# Tuning a minibinder against a single-stranded DNA-binding protein

The target is a single-stranded DNA-binding protein from Nitrospinota.

Target sequence: MASFNKVLLMGNLTRDPELRYTASGAAVASFGIAVNRKFKQGDEWKDDVCFVDITVWGKQGENCAEYLSKGRPVFIEGYLRFSSWEGDGGQKRNKLDVTANTVQFLGGRGDGQRSGPNDPGDSSGMPPGDDDVPF

Starting binder sequence: SSPQRAAAEEAFRVFRRIENGDYDEDNVEIISIKRESEDDDNSLFFVIIEYYDGGRYTYYYMKIRFNKKTRKAKVLSVKRKESQ

Predicted structure:
Amino acid sequence: MASFNKVLLMGNLTRDPELRYTASGAAVASFGIAVNRKFKQGDEWKDDVCFVDITVWGKQGENCAEYLSKGRPVFIEGYLRFSSWEGDGGQKRNKLDVTANTVQFLGGRGDGQRSGPNDPGDSSGMPPGDDDVPF
Amino acid sequence: SSPQRAAAEEAFRVFRRIENGDYDEDNVEIISIKRESEDDDNSLFFVIIEYYDGGRYTYYYMKIRFNKKTRKAKVLSVKRKESQ
Repeated sequence: MASFNKVLLMGNLTRDPELRYTASGAAVASFGIAVNRKFKQGDEWKDDVCFVDITVWGKQGENCAEYLSKGRPVFIEGYLRFSSWEGDGGQKRNKLDVTANTVQFLGGRGDGQRSGPNDPGDSSGMPPGDDDVPF
Repeated sequence: SSPQRAAAEEAFRVFRRIENGDYDEDNVEIISIKRESEDDDNSLFFVIIEYYDGGRYTYYYMKIRFNKKTRKAKVLSVKRKESQ
């Protein structure tokens, strides 16, 4: 055994979690985090940001979708996953993202908020027109 | 189980009724489930089902009410769009 793959991250969500389900009932949550640091360049402090895509499976993923929102702080322990595929027109595409083994929610719970800064309101995403289906 | 799972299960139940068993489960997925609003009694979810029939994608857009007291979800409306 000559390999090891572990990632530890602490950062803030860049968007609300996106939750998906397979027909068999497997849950998958996806979101991004921003990992900031400050560094000194000459006399000035500068910001550096690393953006990381996170995937969370199962019950933990459902919990992320329920309780997290854009801006919330989290700690992530997981591993890098490499994906490759062909895009439109035969272009080779690839991606590194993190699959979480553990997501710890940091802060925020004491203020009672459960959603991002805006209510989900009228932005339903329903297509217009006469596509209603009886059910 | 979670409100999202209850909404997902109800969405699939309604999808299966609409398709009347004429579909391949490997080609069906909820690709988005979001809480649009919430009050003391209910949550309103917006759910998108993607179905691939071997030639084209069909999308089902559902509004689903989850009742916090009964813990049951009910589809309120469905719209269907095909991609060509």

Every structure and binding change described here is a computational prediction, and none has been checked by measurement.

## 1. E36F

Would the E36F variant lose its grip on the target? No, its predicted grip stays about the same. In the binder's first strand, Glu36 rests against the target's Ser124, whereas phenylalanine finds no lasting partner. The binder repositions, and its helix loses contact with target Val133 and Phe135 at little apparent cost. The starting design remains the reference, the best so far and the base for each new candidate.

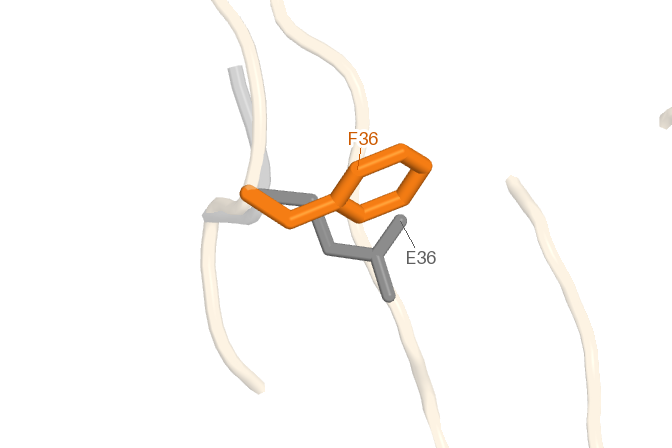
E36F, with the old binder overlaid on the new pose, the old side chain gray and the new orange; target residues, blue in other close-ups, are too distant to appear. Throughout, dashed lines are the polar contacts of just the one model drawn; only those that persist from model to model count as bonds in the text.

## 2. V28N and Y61R

Do V28N and Y61R improve affinity? No, predicted affinity drops. The binder's Tyr61, in strand three, lies against target Met126 and Pro127; arginine instead meets target Phe135 in a rearranged complex. Binder position 28 only grazes the target either way. An aromatic ring probably suits that nonpolar patch better than a charge, though neither substitution is tested alone.

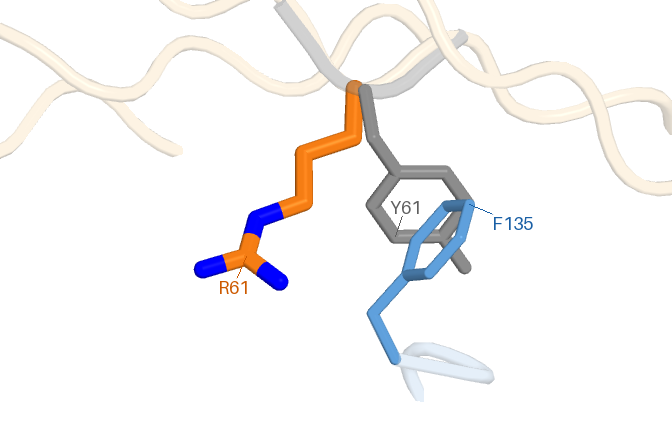
Y61R near target Phe135, with the old binder overlaid on the new pose.

## 3. A8D and E29D

Is binding gained or reduced with A8D and E29D? Sharply reduced in the prediction, with no reliable bound arrangement. In the reference, the binder's helical Ala8 sits against target Tyr21, and its first-strand Glu29 forms a salt bridge with target Arg20. Aspartate may be too polar for the first site or too short for the second.

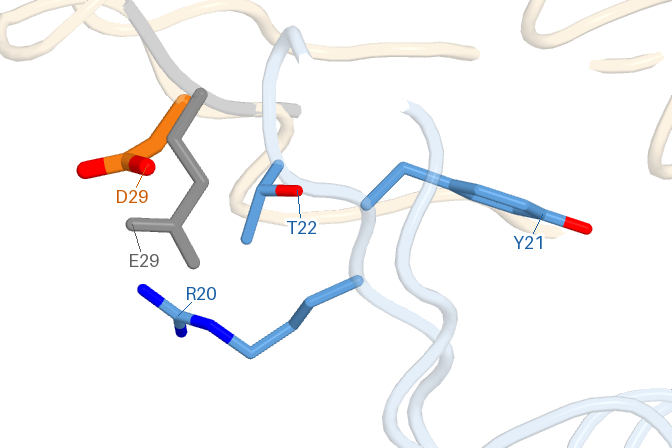
E29D overlaid on the earlier pose, beside target Arg20, Tyr21 and Thr22.

## 4. E29L

Is the E29L variant a weaker or stronger partner? Far weaker, the model suggests, and it cannot be placed on the target with confidence. Leucine cannot reproduce the salt bridge between binder Glu29 and target Arg20. This substitution comes alone, so the site seems to prefer glutamate's charge or polarity to a greasy side chain.

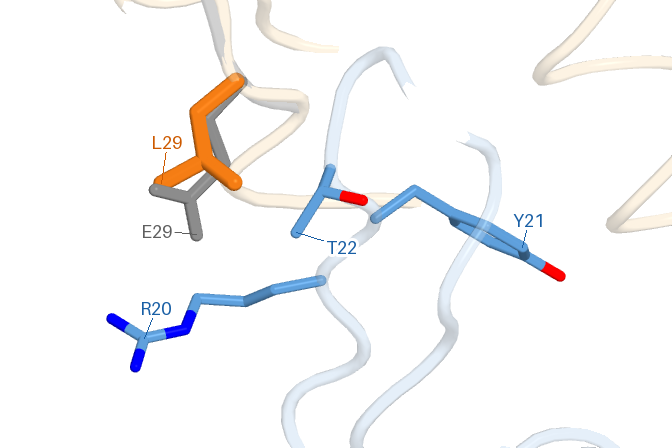
E29L beside target Arg20, Tyr21 and Thr22.

## 5. R35I and K81Q

Would R35I with K81Q loosen the binder's hold? Yes, it is expected to loosen. In strand one, isoleucine gives up the salt bridge from binder Arg35 to target Glu66. In strand four, glutamine only brushes target Pro127, where binder Lys81 makes firmer contact. Both substitutions remove positive charge near acidic parts of the target, so either could be responsible.

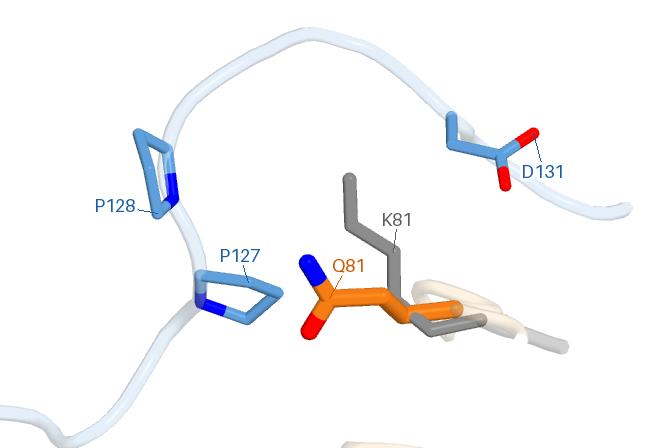
K81Q with target Pro127, Pro128 and Asp131.

## 6. V78P and K81V

Can V78P and K81V raise affinity? No, computed affinity falls. The binder's Val78 shares a backbone hydrogen bond with target Val133 and nestles against it and Phe135, while binder Lys81 touches target Pro127. Neither replacement holds a contact, and the binder moves. Proline lacks a backbone NH and plausibly disrupts strand pairing, although K81V may contribute.

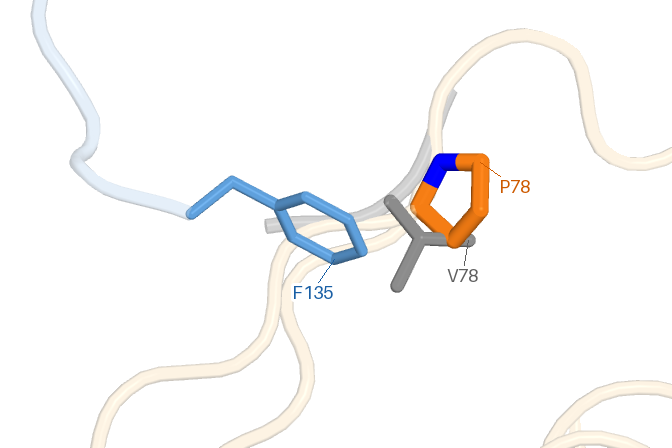
V78P near target Phe135, with the old binder overlaid on the new pose.

## 7. F12W and V47A

Is binding gained or reduced with F12W and V47A? Gained, by prediction, and this candidate becomes the reference. On the binder's helix, Phe12 touches target Tyr21, Thr22 and Ala23. Tryptophan keeps the last two and adds a hydrogen bond to the Thr22 backbone, something phenylalanine's ring cannot do. That is a tempting explanation, but binder position 47, which has no stable target contact, could act through the fold.

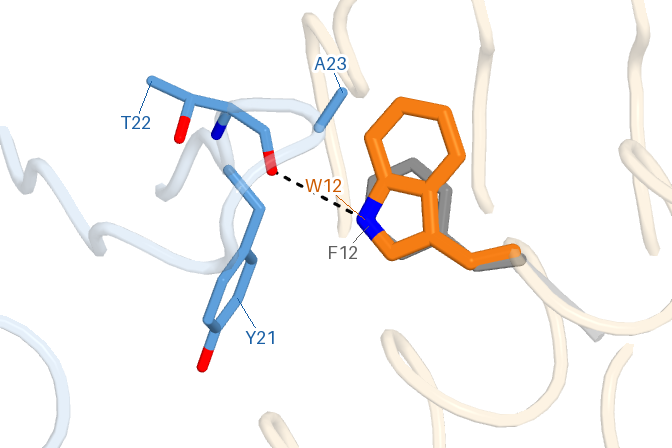
F12W with target Tyr21, Thr22 and Ala23.

## 8. A6V and E25K

Do A6V and E25K make a weaker or stronger partner? Stronger in the model, so both carry forward. The binder's helical position 6 stays off the interface, and its loop residue 25 eases away from target Ala23. Binder Glu29 gains contact with target Thr22 and Ala23, while binder Trp12 loses both, along with its new hydrogen bond. This trade does not clearly explain the gain.

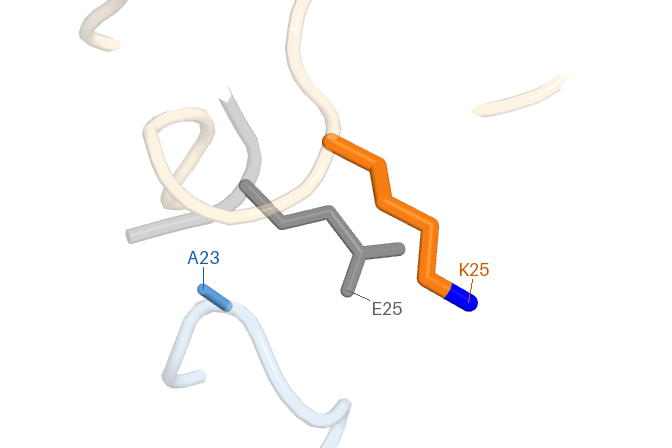
E25K beside target Ala23.

## 9. Q4F

Would Q4F cost the binder its grip? No, the predicted grip tightens, and this candidate is the new reference. Near the start of the binder's helix, Gln4 lies against target Leu19 and Glu66. Phenylalanine keeps both and also reaches target Ala65. The ring probably covers the nonpolar leucine and alanine surface better than a polar amide does.

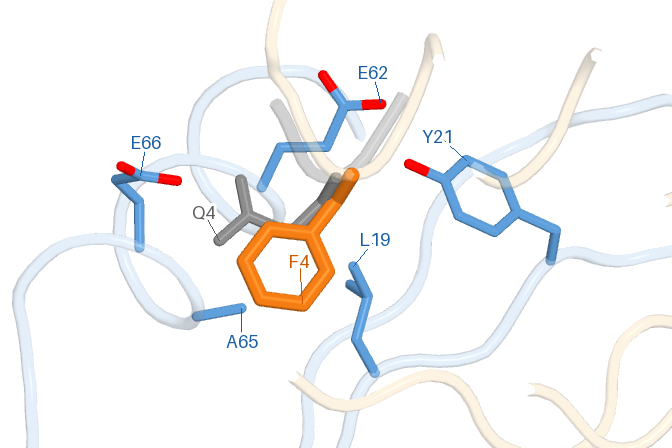
Q4F among target Leu19, Tyr21, Glu62, Ala65 and Glu66.

## 10. F4M and S77K

Does affinity improve with F4M and S77K? No, predicted affinity drops steeply. The binder's Met4 retains target Leu19 and Ala65 but loses Glu66. In strand four, binder Lys77 presses against target Phe135, which serine only skims, and the whole binder settles differently. Losing the ring, adding a long charged side chain, or both may be to blame.

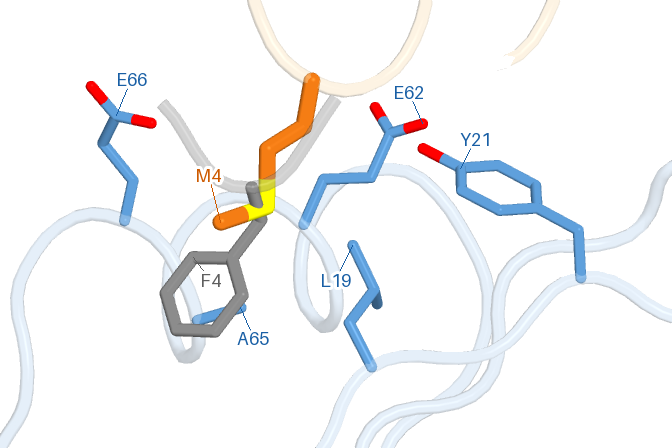
F4M among target Leu19, Tyr21, Glu62, Ala65 and Glu66.

## 11. L76D

Is binding gained or reduced with L76D? Neither; modelled binding is essentially unchanged, and the reference stays. Binder position 76, in strand four, only brushes target Phe135 as either leucine or aspartate, which may be why it accepts such different chemistry.

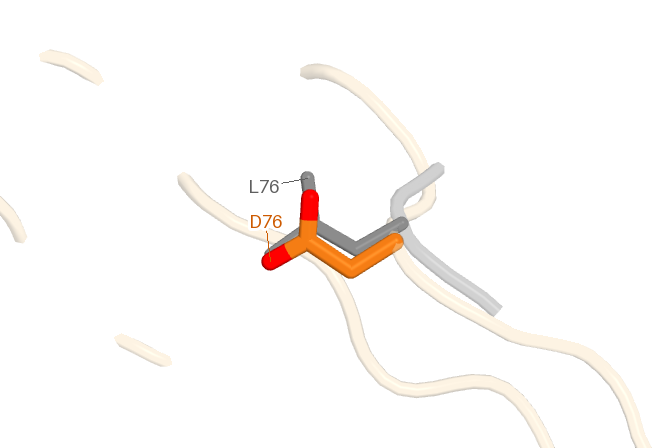
L76D, with no target residue near enough to show.

## 12. F46Y

Is the F46Y variant a weaker or stronger partner? Apparently neither, as computed, so it is set aside. In strand two, binder Phe46 spans target Ser124, Gly125 and Met126, while tyrosine keeps only Met126. A ring against the methionine may be enough.

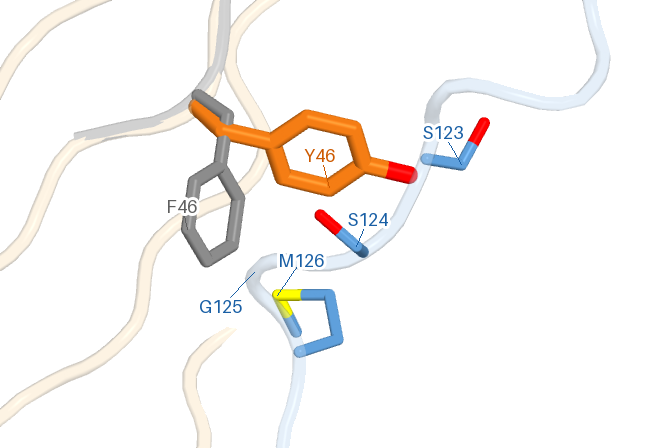
F46Y with target Ser123, Ser124, Gly125 and Met126.

## 13. R17L

Would R17L weaken the binder's hold? No, the expected hold is much the same. The binder's helical Arg17 has only a glancing contact with target Phe135, and leucine makes no persistent one, so little seems to be at stake. The reference keeps arginine.

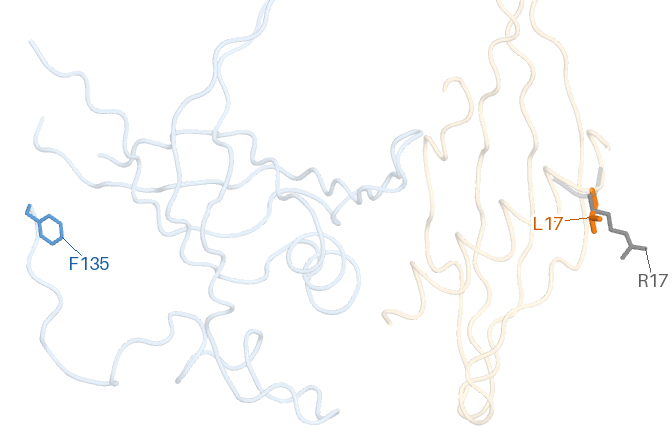
R17L near target Phe135.

## 14. L76Q and K79R

Do L76Q and K79R improve affinity? No, predicted affinity is steady, and neither is kept. The binder's Lys79 lies along the target's tail, hydrogen bonding to the backbone at Pro127 and Gly129. Arginine keeps the first bond and forms a salt bridge with target Asp132, but binder Lys81 loses contacts, perhaps cancelling any benefit. Binder position 76 remains peripheral.

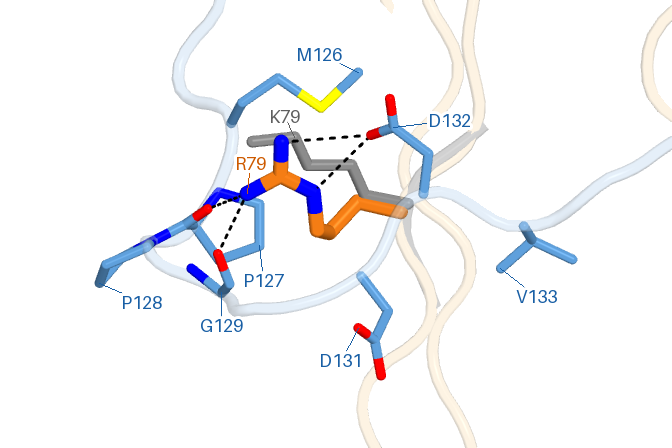
K79R with target Met126 through Gly129 and Asp131 through Val133.

## 15. Y61W and K63S

Is binding gained or reduced with Y61W and K63S? Neither, by prediction, and the reference stands. In strand three, the binder's Trp61 covers target Met126 and Pro127 as tyrosine does, while Ser63 gives up lysine's contact with Met126. This fits the idea that an aromatic ring suits the patch, though the two substitutions could offset each other.

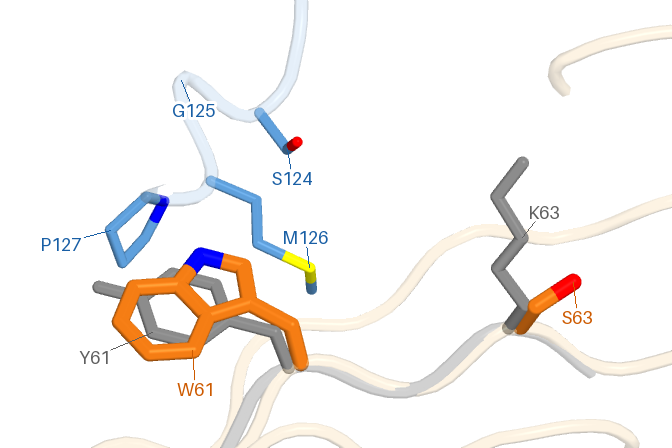
Y61W and K63S with target Ser124, Gly125, Met126 and Pro127.

## 16. L76I

Does L76I make a weaker or stronger partner? Neither, the model suggests, so leucine stays. Like leucine, the binder's Ile76 only skims target Phe135, again pointing to a tolerant position.

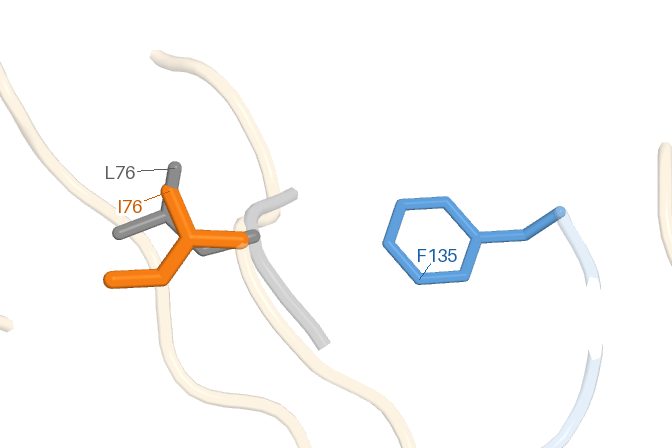
L76I near target Phe135.

## 17. I33Y and K79N

Would I33Y with K79N lose grip on the target? Yes, the predicted grip loosens greatly, and no dependable complex emerges. The binder's Ile33 pairs its backbone with target Leu19 and fits against Leu19 and Tyr21, where tyrosine may be too bulky. Asparagine may also be too short to replace binder Lys79 along the tail. The two effects cannot be separated.

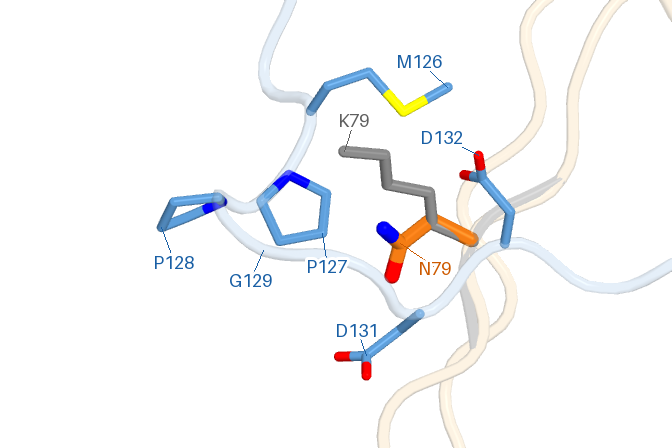
K79N overlaid on the earlier pose, with target Met126 through Gly129, Asp131 and Asp132.

## What this target wants from a binder

The best design is candidate 9, which carries Q4F, A6V, F12W, E25K and V47A. It is predicted to bind far better than the start, with a confidently modelled interface.

Final binder sequence: SSPFRVAAEEAWRVFRRIENGDYDKDNVEIISIKRESEDDDNSLFFAIIEYYDGGRYTYYYMKIRFNKKTRKAKVLSVKRKESQ

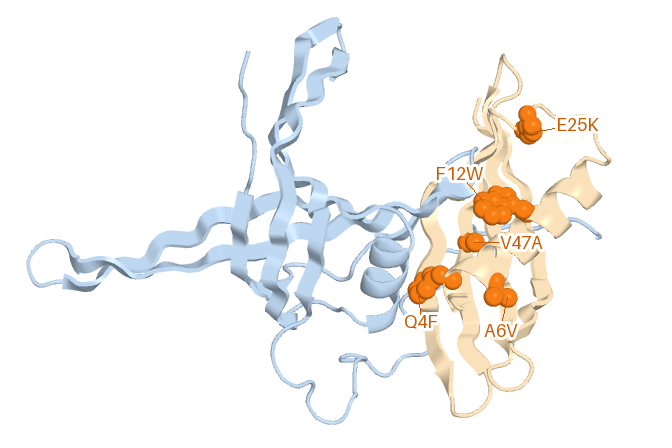
The final complex, with the target pale blue, the binder pale orange and side chains that differ from the start as orange spheres.

The predictions favor holding two regions. Around target Leu19 and Tyr21, the binder pairs backbones through Ile30 and Ile33 and adds nonpolar cover from Phe4, Ala8 and Trp12. Phenylalanine at position 4 is the only gain traced to a single substitution. Binder Arg5 and Arg35 complement target Glu62 and Glu66. Binder Glu29 looks worth keeping, although its salt bridge is absent from the final model.

Along the target's tail, the predictions favor backbone pairing through binder Val78 and Arg80, aromatic rings at binder positions 46 and 61 against target Met126, and long positive side chains at binder positions 79 and 81 near the target's aspartates.

Binder positions 17, 36 and 76 tolerate the changes tried. The predictions argue against leucine at 29 and, less certainly because the substitutions come in pairs, against proline at 78, bulk at 33, new charges at 8, 61 or 77, and removing positive charge from 35, 79 or 81.